The surface this binder covers, on an aldo/keto reductase from Gammaproteobacteria, is made of two exposed strand edges and a helix, with a tryptophan-bearing loop at one end. Strand edges offer backbone hydrogen bonds to a partner, while the helix and loop offer surfaces for side chains to rest against.

The target sequence, which may be a single domain of the enzyme: TAQIYGNEAEVGQAIAESGVPRDQLFLTTKIWVDNYAADKLIPSLRDSLAKLRTEYVDLLLIHWPAPGNGVELREYMTALAEAKPLGLPRQIGVSNFNIELTRQAIEVVGTGEIATNQIELSPYLQNPALTAFLQEQGIAV

The starting design, a 67-residue minibinder: GTSPRRIVVRITVRSVRPEIRRRIRRILKKAKSATEMLLLFLRAVKEYNENGGDDDRLYITIDLEID

Computed backbone of the complex, before any changes:
């Protein structure tokens, strides 16, 4: 893997100039906490897509289960789910959710709709109960 | 929020071939900017895929995170 720093417009320009066919890219982006509100999430995603010069991303994640000053899980998960039938993300997922938050998300968006829950695991940070739950729900870790 | 934010771009190539990794490392040392680095990296992968078969194809994962 490689890491670089930039902004969305710079990434979009490089992709466009590279000549790489879009179907050879797996593009993941995350919704920033400032944009979890129902009236901000999809517009912010459309702005990101315009900067990236693409009509869609392959995977869209909620980056953090916000403590929720003003935006509850039901609101931002509903907005996330509504983006999928618009064709903006091909798959949706979450990050850093525990079992209860994941269960709540499934209740909002439906069984089988969450592609992944990105969590940190290491020899010193294991969560077998969460991992088993995610496997039972068909959610990638 | 439409302002450009500094983001970490994580690029993953799903090939284990050592020559591809060495080519990538040379590009990372040679590039003069983040934009040039990404462009050269993507072009190298494109050239590789054009010359290989489907079972040797590289897929590029680009993950965008807020810094």
């Amino acid at each position: 893997t490689a890491q670089i720093y930039g902004n969305e417009a710079e990434v979009g320009q490089a992709i466009a100039e590279s000549g790489v066919p879009r179907d050879q890219l797996f593009l993941t982006t995350k919704i920033w906490v400032d944009n979890y509100a129902a009236d901000k999430l999809i517009p912010s995603l459309r702005d990101s897509l315009a900067k990236l010069r693409t009509e869609y991303v392959d995977l869209l994640l909620i980056h953090w289960p916000a403590p929720g000053n003003g935006v509850e899980l039901r609101e931002y998960m509903t907005a996330l789910a509504e983006a999928k039938p618009l064709g903006l993300p091909r798959q949706i997922g979450v990050s850093n959710f525990n079992i209860e938050l994941t269960r709540q998300a499934i209740e909002v968006v439906g069984t089988g709709e969450i592609a992944t829950n990105q969590i940190e695991l290491s020899p010193y940070l294991q969560n077998p109960a969460l991992t088993a739950f995610l496997q039972e729900q068909g959610i990638a870790v | 929020g439409t302002s450009p934010r500094r983001i970490v771009v994580r690029i993953t190539v799903r090939s284990v071939r050592p020559e591809i990794r060495r080519r990538i490392r040379r590009i990372l040392k040679k590039a003069k900017s983040a934009t040039e680095m990404l462009l050269l990296f993507l072009r190298a992968v494109k050239e590789y895929n054009e010359n290989g078969g489907d079972d040797d194809r590289l897929y590029i994962t680009i993950d965008l995170e807020i810094d």

The binder's first strand pairs with target Ala2 to Gly6, and its second strand with target Gln24 to Thr28. Its second helix lies across target Val11 to Val20. All the structures and outcomes here are computed, and none has been measured. In each round a script makes substitutions in the incumbent, the best design so far, and the result is compared with it. Substituted residues always belong to the binder.

Round 1 changes Arg5 to Ala and Lys46 to Ala. Arg5 rests on target Trp32 and forms a salt bridge with Asp34, while Lys46, in the second helix, covers target Gly19 and Val20. The pair is predicted to be neutral. The variant cannot be placed reliably on the target, however, so this is weak evidence that either long side chain is dispensable.

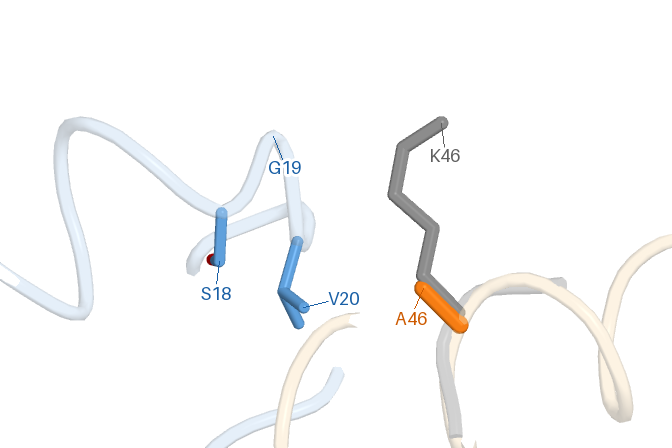
Lys46 to Ala beside target Ser18, Gly19 and Val20, with the old side chain gray, the new one orange and the target's residues blue. Only one of the repeated predictions is pictured each time, with dashes for its possible hydrogen bonds; the text follows the consensus of the predictions, so the two can differ.

Round 2 tries Pro4 to Lys and Tyr59 to His, both in loops. The proline touches target Asn7, and the tyrosine grazes target Asp23 and Gln24. The prediction comes out level. Lys4 finds no lasting partner and His59 only brushes Gln24, while binder Leu64 picks up target Val11. The proline's contact seems to be a minor one.

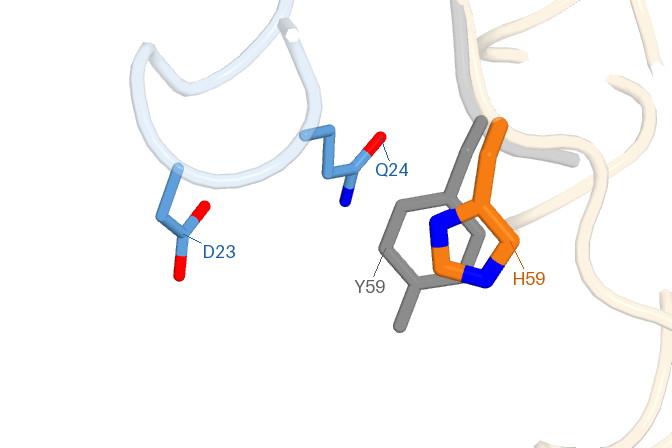
Tyr59 to His near target Asp23 and Gln24.

In round 3, Arg10 to His alters a first-strand residue lying against target Gln3, and Lys46 to Leu puts a hydrophobic group where lysine meets target Gly19 and Val20. Again the predicted effect is neutral. The binding pose is uncertain, leaving no new contacts to interpret.

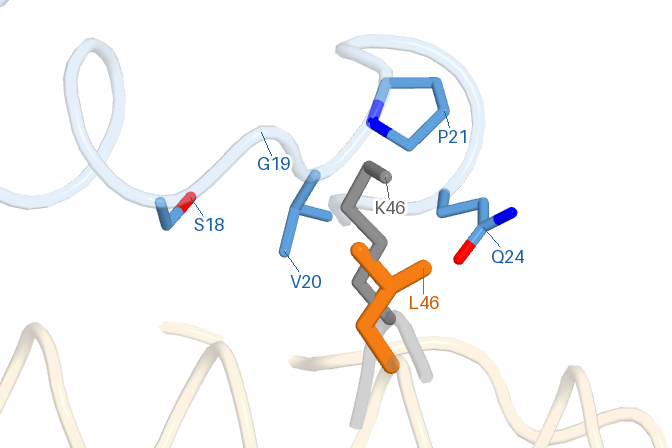
Lys46 to Leu by target Ser18 to Pro21 and Gln24.

Round 4 combines Thr12 to Ser with Ile60 to Tyr. Thr12 touches target Thr1. Ile60, in the second strand, leans on target Leu25 and makes backbone hydrogen bonds to Gln24 and Phe26. This variant comes out behind in the prediction, without a dependable pose. A bulky ring might crowd the strand pairing, though the serine could also contribute.

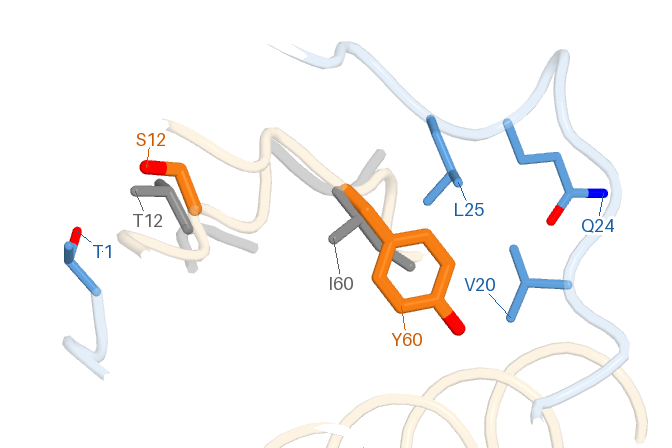
Ile60 to Tyr and Thr12 to Ser, with target Thr1, Val20, Gln24 and Leu25.

Round 5 brings Thr2 to Tyr, at a loop position with no regular partner, and Lys46 to Phe, over target Gly19 and Val20. The aromatic pair is predicted to be neutral. Its placement is uncertain too, so there is no telling what either ring touches.

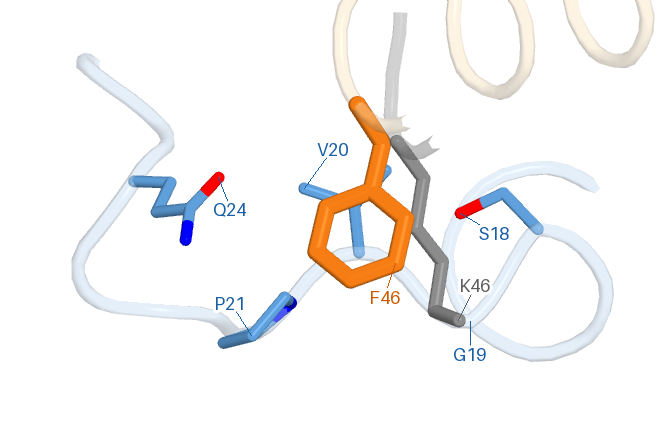
Lys46 to Phe alongside target Ser18 to Pro21 and Gln24.

Round 6 pairs Ile7 to Leu with Thr12 to Ser, at opposite ends of the first strand. Ile7 bonds to the backbone of target Gly6 and nestles against Asn7 and Glu8, and Thr12 meets target Thr1. Neither design comes out ahead in the prediction. Both new residues keep the old contacts, as suits such conservative changes. Serine's apparent harmlessness here points to the tyrosine as the likelier problem in round 4.

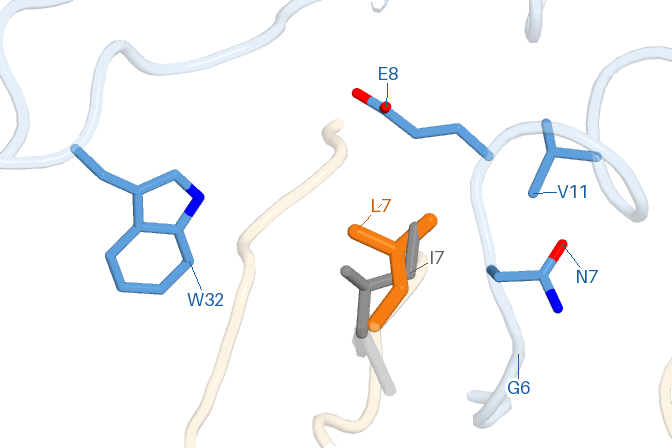
Ile7 to Leu among target Gly6, Asn7, Glu8, Val11 and Trp32.

Round 7 changes Ala34 to Gly, where the second helix touches target Ile4, and Ile66 to Gln, where the second strand meets target Trp32. Together they are predicted to be beneficial, and the variant becomes the incumbent. Gln66 stays on the tryptophan, while Gly34 hardly reaches Ile4. Binder Arg6, Arg43 and Ile60 lose links to target Tyr5, Glu17 and Gln24, respectively. Glutamine may suit an exposed strand end, but the contacts do not explain the gain.

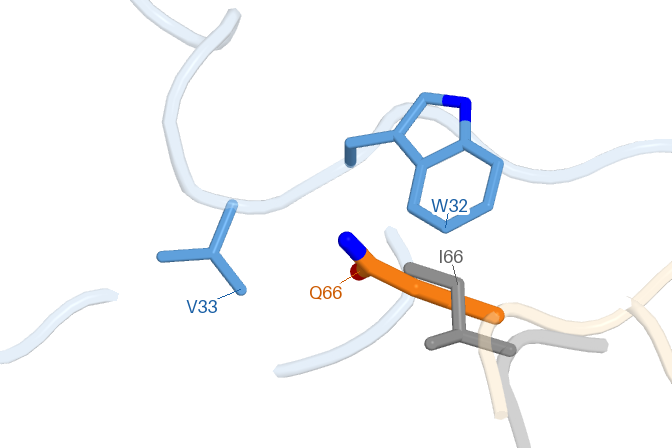
Ile66 to Gln next to target Trp32 and Val33.

Round 8 tests Leu42 to Ile and Asp63 to Leu. Leu42 reaches from the second helix to target Ile15, Ser18 and Val20, whereas Asp63, in the second strand, only skims target Thr28 and Gln118. The predicted effect is deleterious, and no reliable pose emerges. Isoleucine branches close to the backbone and may fit this spot poorly, but losing the aspartate could matter as much.

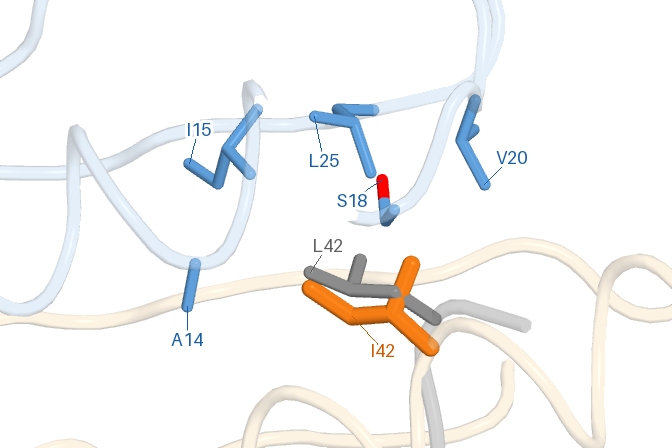
Leu42 to Ile facing target Ala14, Ile15, Ser18, Val20 and Leu25.

Round 9 takes Leu42 to Ala, shortening the side chain on target Ile15, Ser18 and Val20, and Tyr59 to His, at a position currently without a steady partner. The combination is predicted to be neutral. Ala42 retains only Val20, but His59 lies against target Gln24 and hydrogen bonds to the backbone of Asp23. These and small gains elsewhere may offset the lost packing.

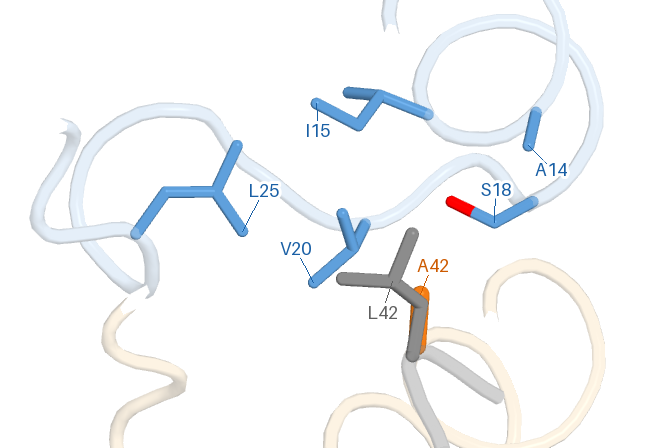
Leu42 to Ala opposite target Ala14, Ile15, Ser18, Val20 and Leu25.

In round 10 the substitutions are Arg10 to Ser, against target Gln3, and Asp63 to Glu, in faint contact with target Thr28 and Gln118. The design falls behind in the prediction and has no trustworthy pose. Both replacements of Asp63 have now accompanied a decline, hinting that its short side chain is useful, though neither was tested alone.

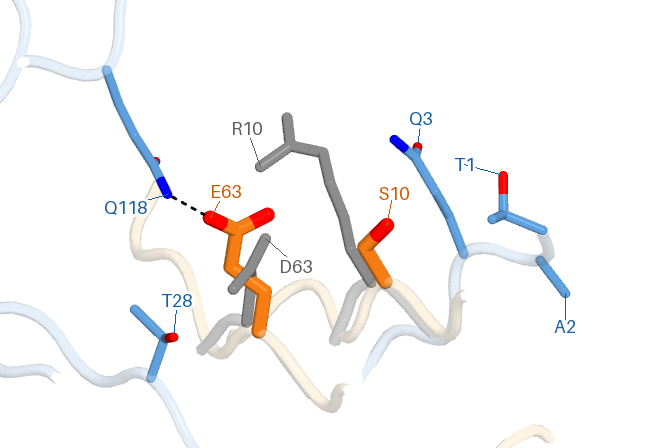
Asp63 to Glu and Arg10 to Ser, with target Thr1, Ala2, Gln3, Thr28 and Gln118.

Round 11 makes Thr35 to Val, at a helix position grazing target Glu10 and Ala14, and Ile60 to Leu, where the backbone bonds to target Phe26. The prediction is essentially unchanged. Val35 settles against Glu10, and Leu60 preserves the hydrogen bonding, which needs no particular side chain.

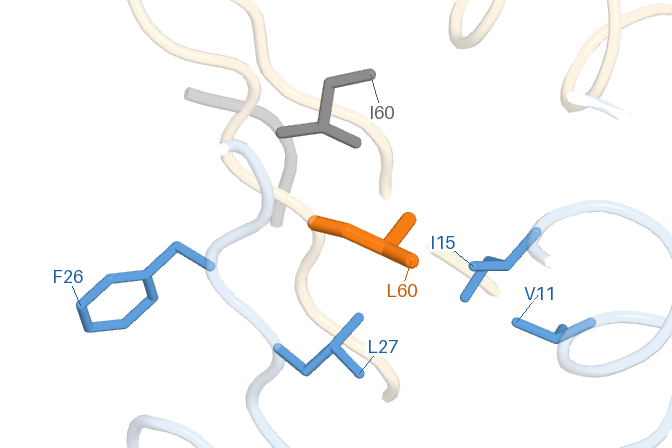
Ile60 to Leu near target Val11, Ile15, Phe26 and Leu27, with the old binder laid onto the new pose.

Round 12 applies Leu39 to Ala and Leu42 to Glu. Leu39 covers target Glu17 and Ser18, next to Leu42 on target Ile15, Ser18 and Val20. The pair is predicted to be deleterious, with the binder's position left uncertain. Since alanine was tolerated at position 42, a plausible cause is the charge pushed into a largely hydrophobic patch, perhaps compounded by trimming Leu39.

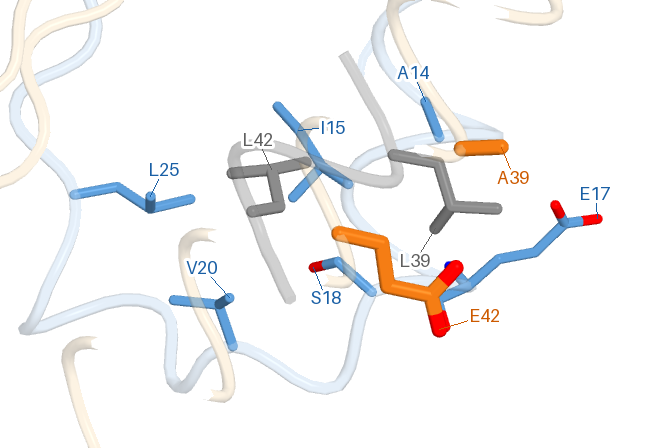
Leu42 to Glu and Leu39 to Ala, with target Ala14, Ile15, Glu17, Ser18, Val20 and Leu25.

Round 13 changes neighbors in the second strand, Ile60 to Gly and Thr61 to Arg. Ile60 bonds to the backbone of target Phe26, and Thr61 makes only glancing contact with Phe26 and Thr28. The variant comes out ahead in the prediction and takes over as incumbent. Gly60 keeps the Phe26 pairing and restores the one with target Gln24, while Arg61 lies on Phe26. Less bulk may let the strands draw together, and arginine's long, flat-ended side chain suits an aromatic ring. Either or both could be responsible.

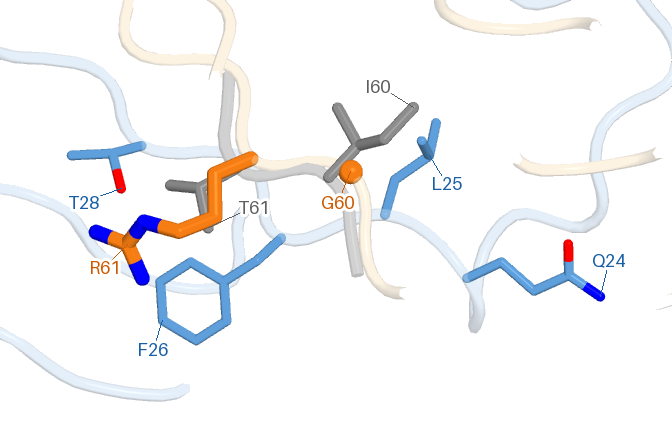
Ile60 to Gly and Thr61 to Arg along target Gln24, Leu25, Phe26 and Thr28.

Round 14 introduces Pro4 to Gly, beside target Asn7, and Leu39 to Met, over target Glu17 and Ser18. The result is predicted to be deleterious. Met39 keeps its partners and adds target Ala14, but Gly4 lets go of Asn7. Both new residues are more flexible than the old, which may outweigh the wider reach.

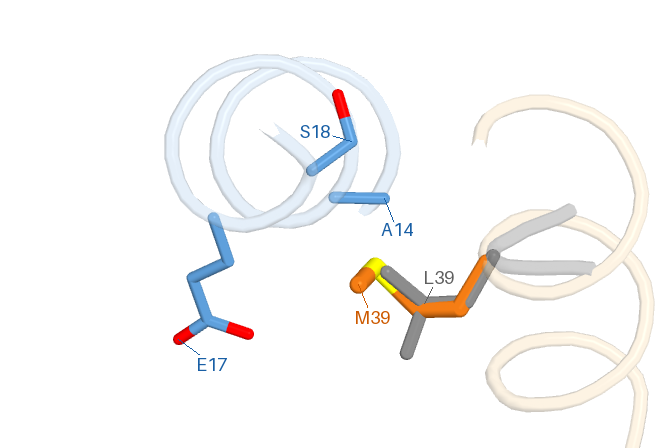
Leu39 to Met over target Ala14, Glu17 and Ser18.

Round 15 swaps Arg5 to Trp and Arg6 to Tyr in the loop before the first strand. Arg5 engages target Trp32 and Asp34, and Arg6 touches target Tyr5. The design comes out far behind in the prediction. Tyr6 holds on to Tyr5, but Trp5 scarcely meets Trp32 and cannot form the salt bridge. Binder Pro4 and Ile7 also lose contacts. Because alanine at position 5 was neutral in an earlier, uncertain model, the bulky rings may be disrupting the loop beyond the loss of charge.

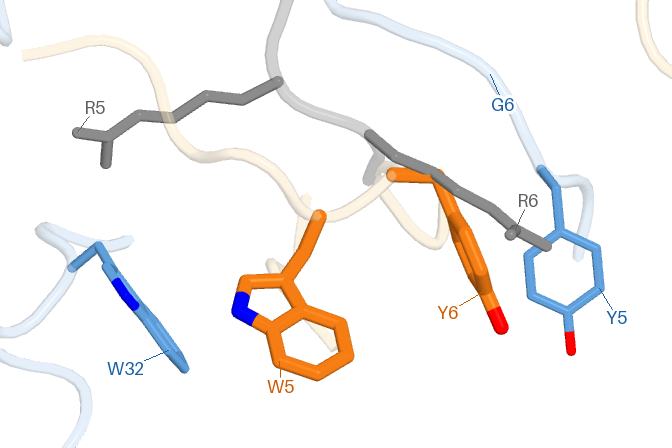
Arg5 to Trp and Arg6 to Tyr by target Tyr5, Gly6 and Trp32, with the old binder laid onto the new pose.

Round 16 tries Leu28 to Ile, in the first helix with no consistent target contact, and Lys46 to Ser, at target Gly19 and Val20. The prediction calls this deleterious. Ile28 just reaches target Ala2, Ser46 keeps only Val20, and binder Leu42 slips off target Ala14. Earlier replacements of Lys46, even alanine, came out level, so the shorter side chain is not a sufficient explanation.

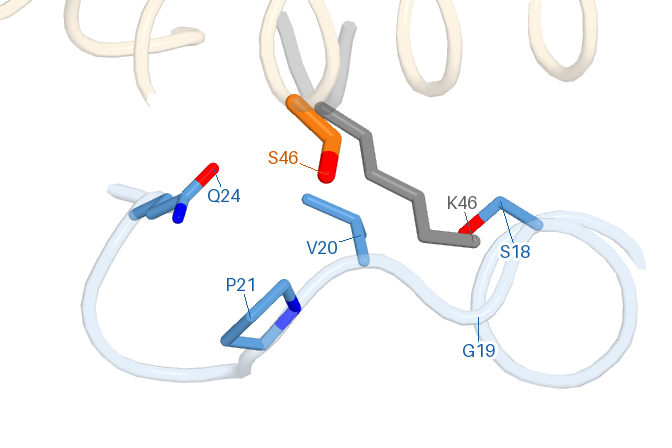
Lys46 to Ser near target Ser18 to Pro21 and Gln24.

Round 17 changes Leu38 to Lys and Arg61 to Lys. Leu38 projects from the second helix into target Ile4, Val11 and Ala14, and Arg61 rests on target Phe26. The pair is predicted to be strongly deleterious, and no convincing pose remains. Burying a charge among nonpolar side chains is the likeliest cause, although the milder change at position 61 is not ruled out.

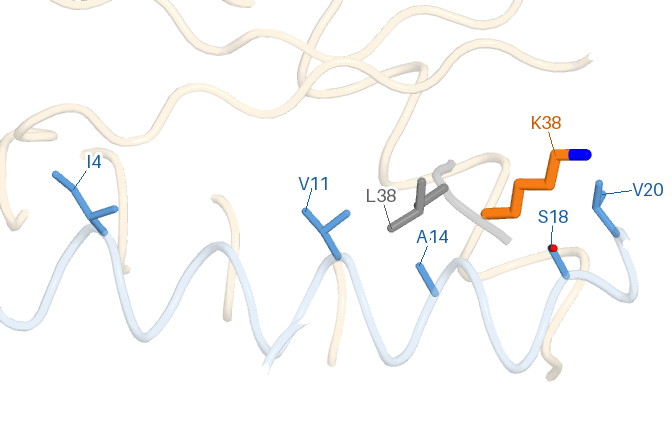
Leu38 to Lys amid target Ile4, Val11, Ala14, Ser18 and Val20.

Round 18 combines Ile7 to Val with Tyr59 to Leu. Ile7 bonds to the backbone of target Gly6 and touches Asn7, Glu8 and Trp32, while Tyr59 now leans on target Gln24. This design comes out far ahead in the prediction and is the new incumbent. Val7, a good strand former, keeps those contacts except Glu8. Leu59 spreads across target Gln24, Leu25 and Phe26, and binder Leu64 gains target Val11. A compact hydrophobic group may seat the start of the second strand better than tyrosine or histidine, though the valine could share the credit.

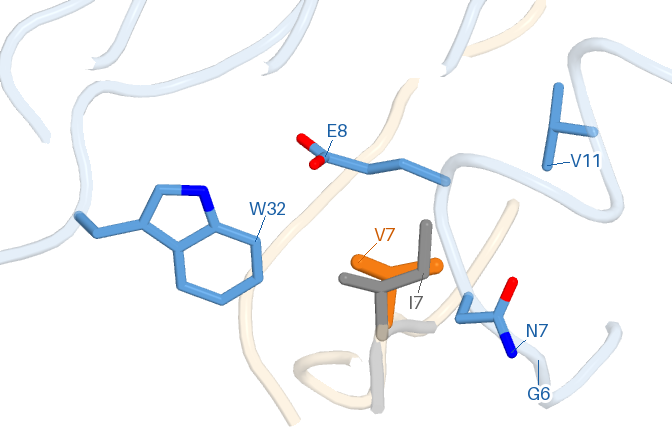
Ile7 to Val with target Gly6, Asn7, Glu8, Val11 and Trp32.

Round 19 tests Gly1 to His and Arg6 to His. These loop residues make only light contact, Gly1 with target Lys51 and Arg6 with target Gly6 and Trp32. The substitutions are predicted to be deleterious. His1 has no stable partner and His6 touches as lightly as before. Farther off, binder Thr12 and Asp67 lose target Thr1 and Tyr5, but nothing local clearly accounts for the decline.

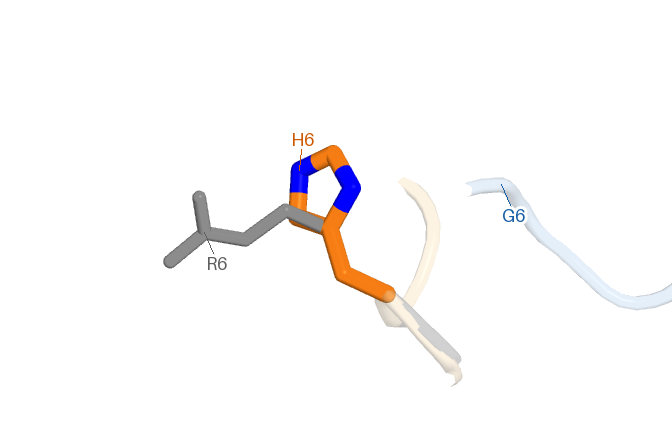
Arg6 to His beside target Gly6.

The best design overall is the one from round 18, which comes out far ahead of the start in the prediction and has a confidently modelled interface. It carries Ile7 to Val, Ala34 to Gly, Tyr59 to Leu, Ile60 to Gly, Thr61 to Arg and Ile66 to Gln.

Its sequence: GTSPRRVVVRITVRSVRPEIRRRIRRILKKAKSGTEMLLLFLRAVKEYNENGGDDDRLLGRIDLEQD

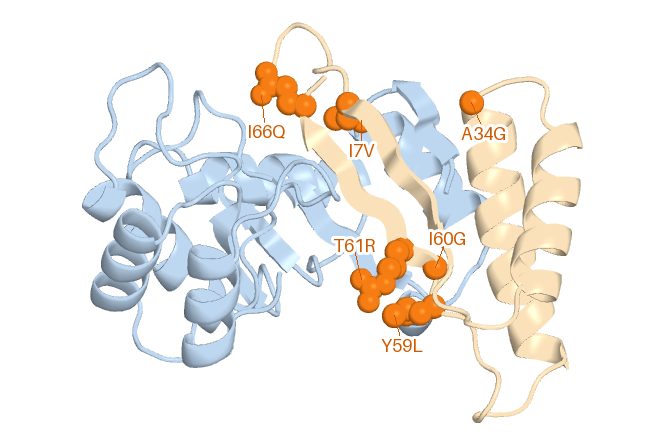
The whole final complex, with the target pale blue, the binder pale orange and the side chains that differ from the start as orange spheres.

For this target, the predictions favor a binder that pairs with both strand edges. Binder positions 7, 9 and 11 bond to the backbone of target Gly6, Ile4 and Ala2, and positions 60, 62 and 64 to target Gln24, Phe26 and Thr28. Hydrophobic side chains fill in around them: binder Met37 on target Ile4, and binder Leu38, Leu42, Ile62 and Leu64 around target Val11, Ala14 and Ile15. Near target Gln24 to Phe26, the favored combination is leucine at 59, glycine at 60 and arginine at 61. At the other end, binder Arg5, Val7 and Gln66 meet target Trp32, and binder Arg5 and Glu65 form salt bridges with target Asp34 and Lys30.

Because the substitutions came in pairs, the warnings are inferences. The predictions argue against charges at binder positions 38 and 42, large rings at 60 or at 5 and 6 together, and, more tentatively, replacing Asp63.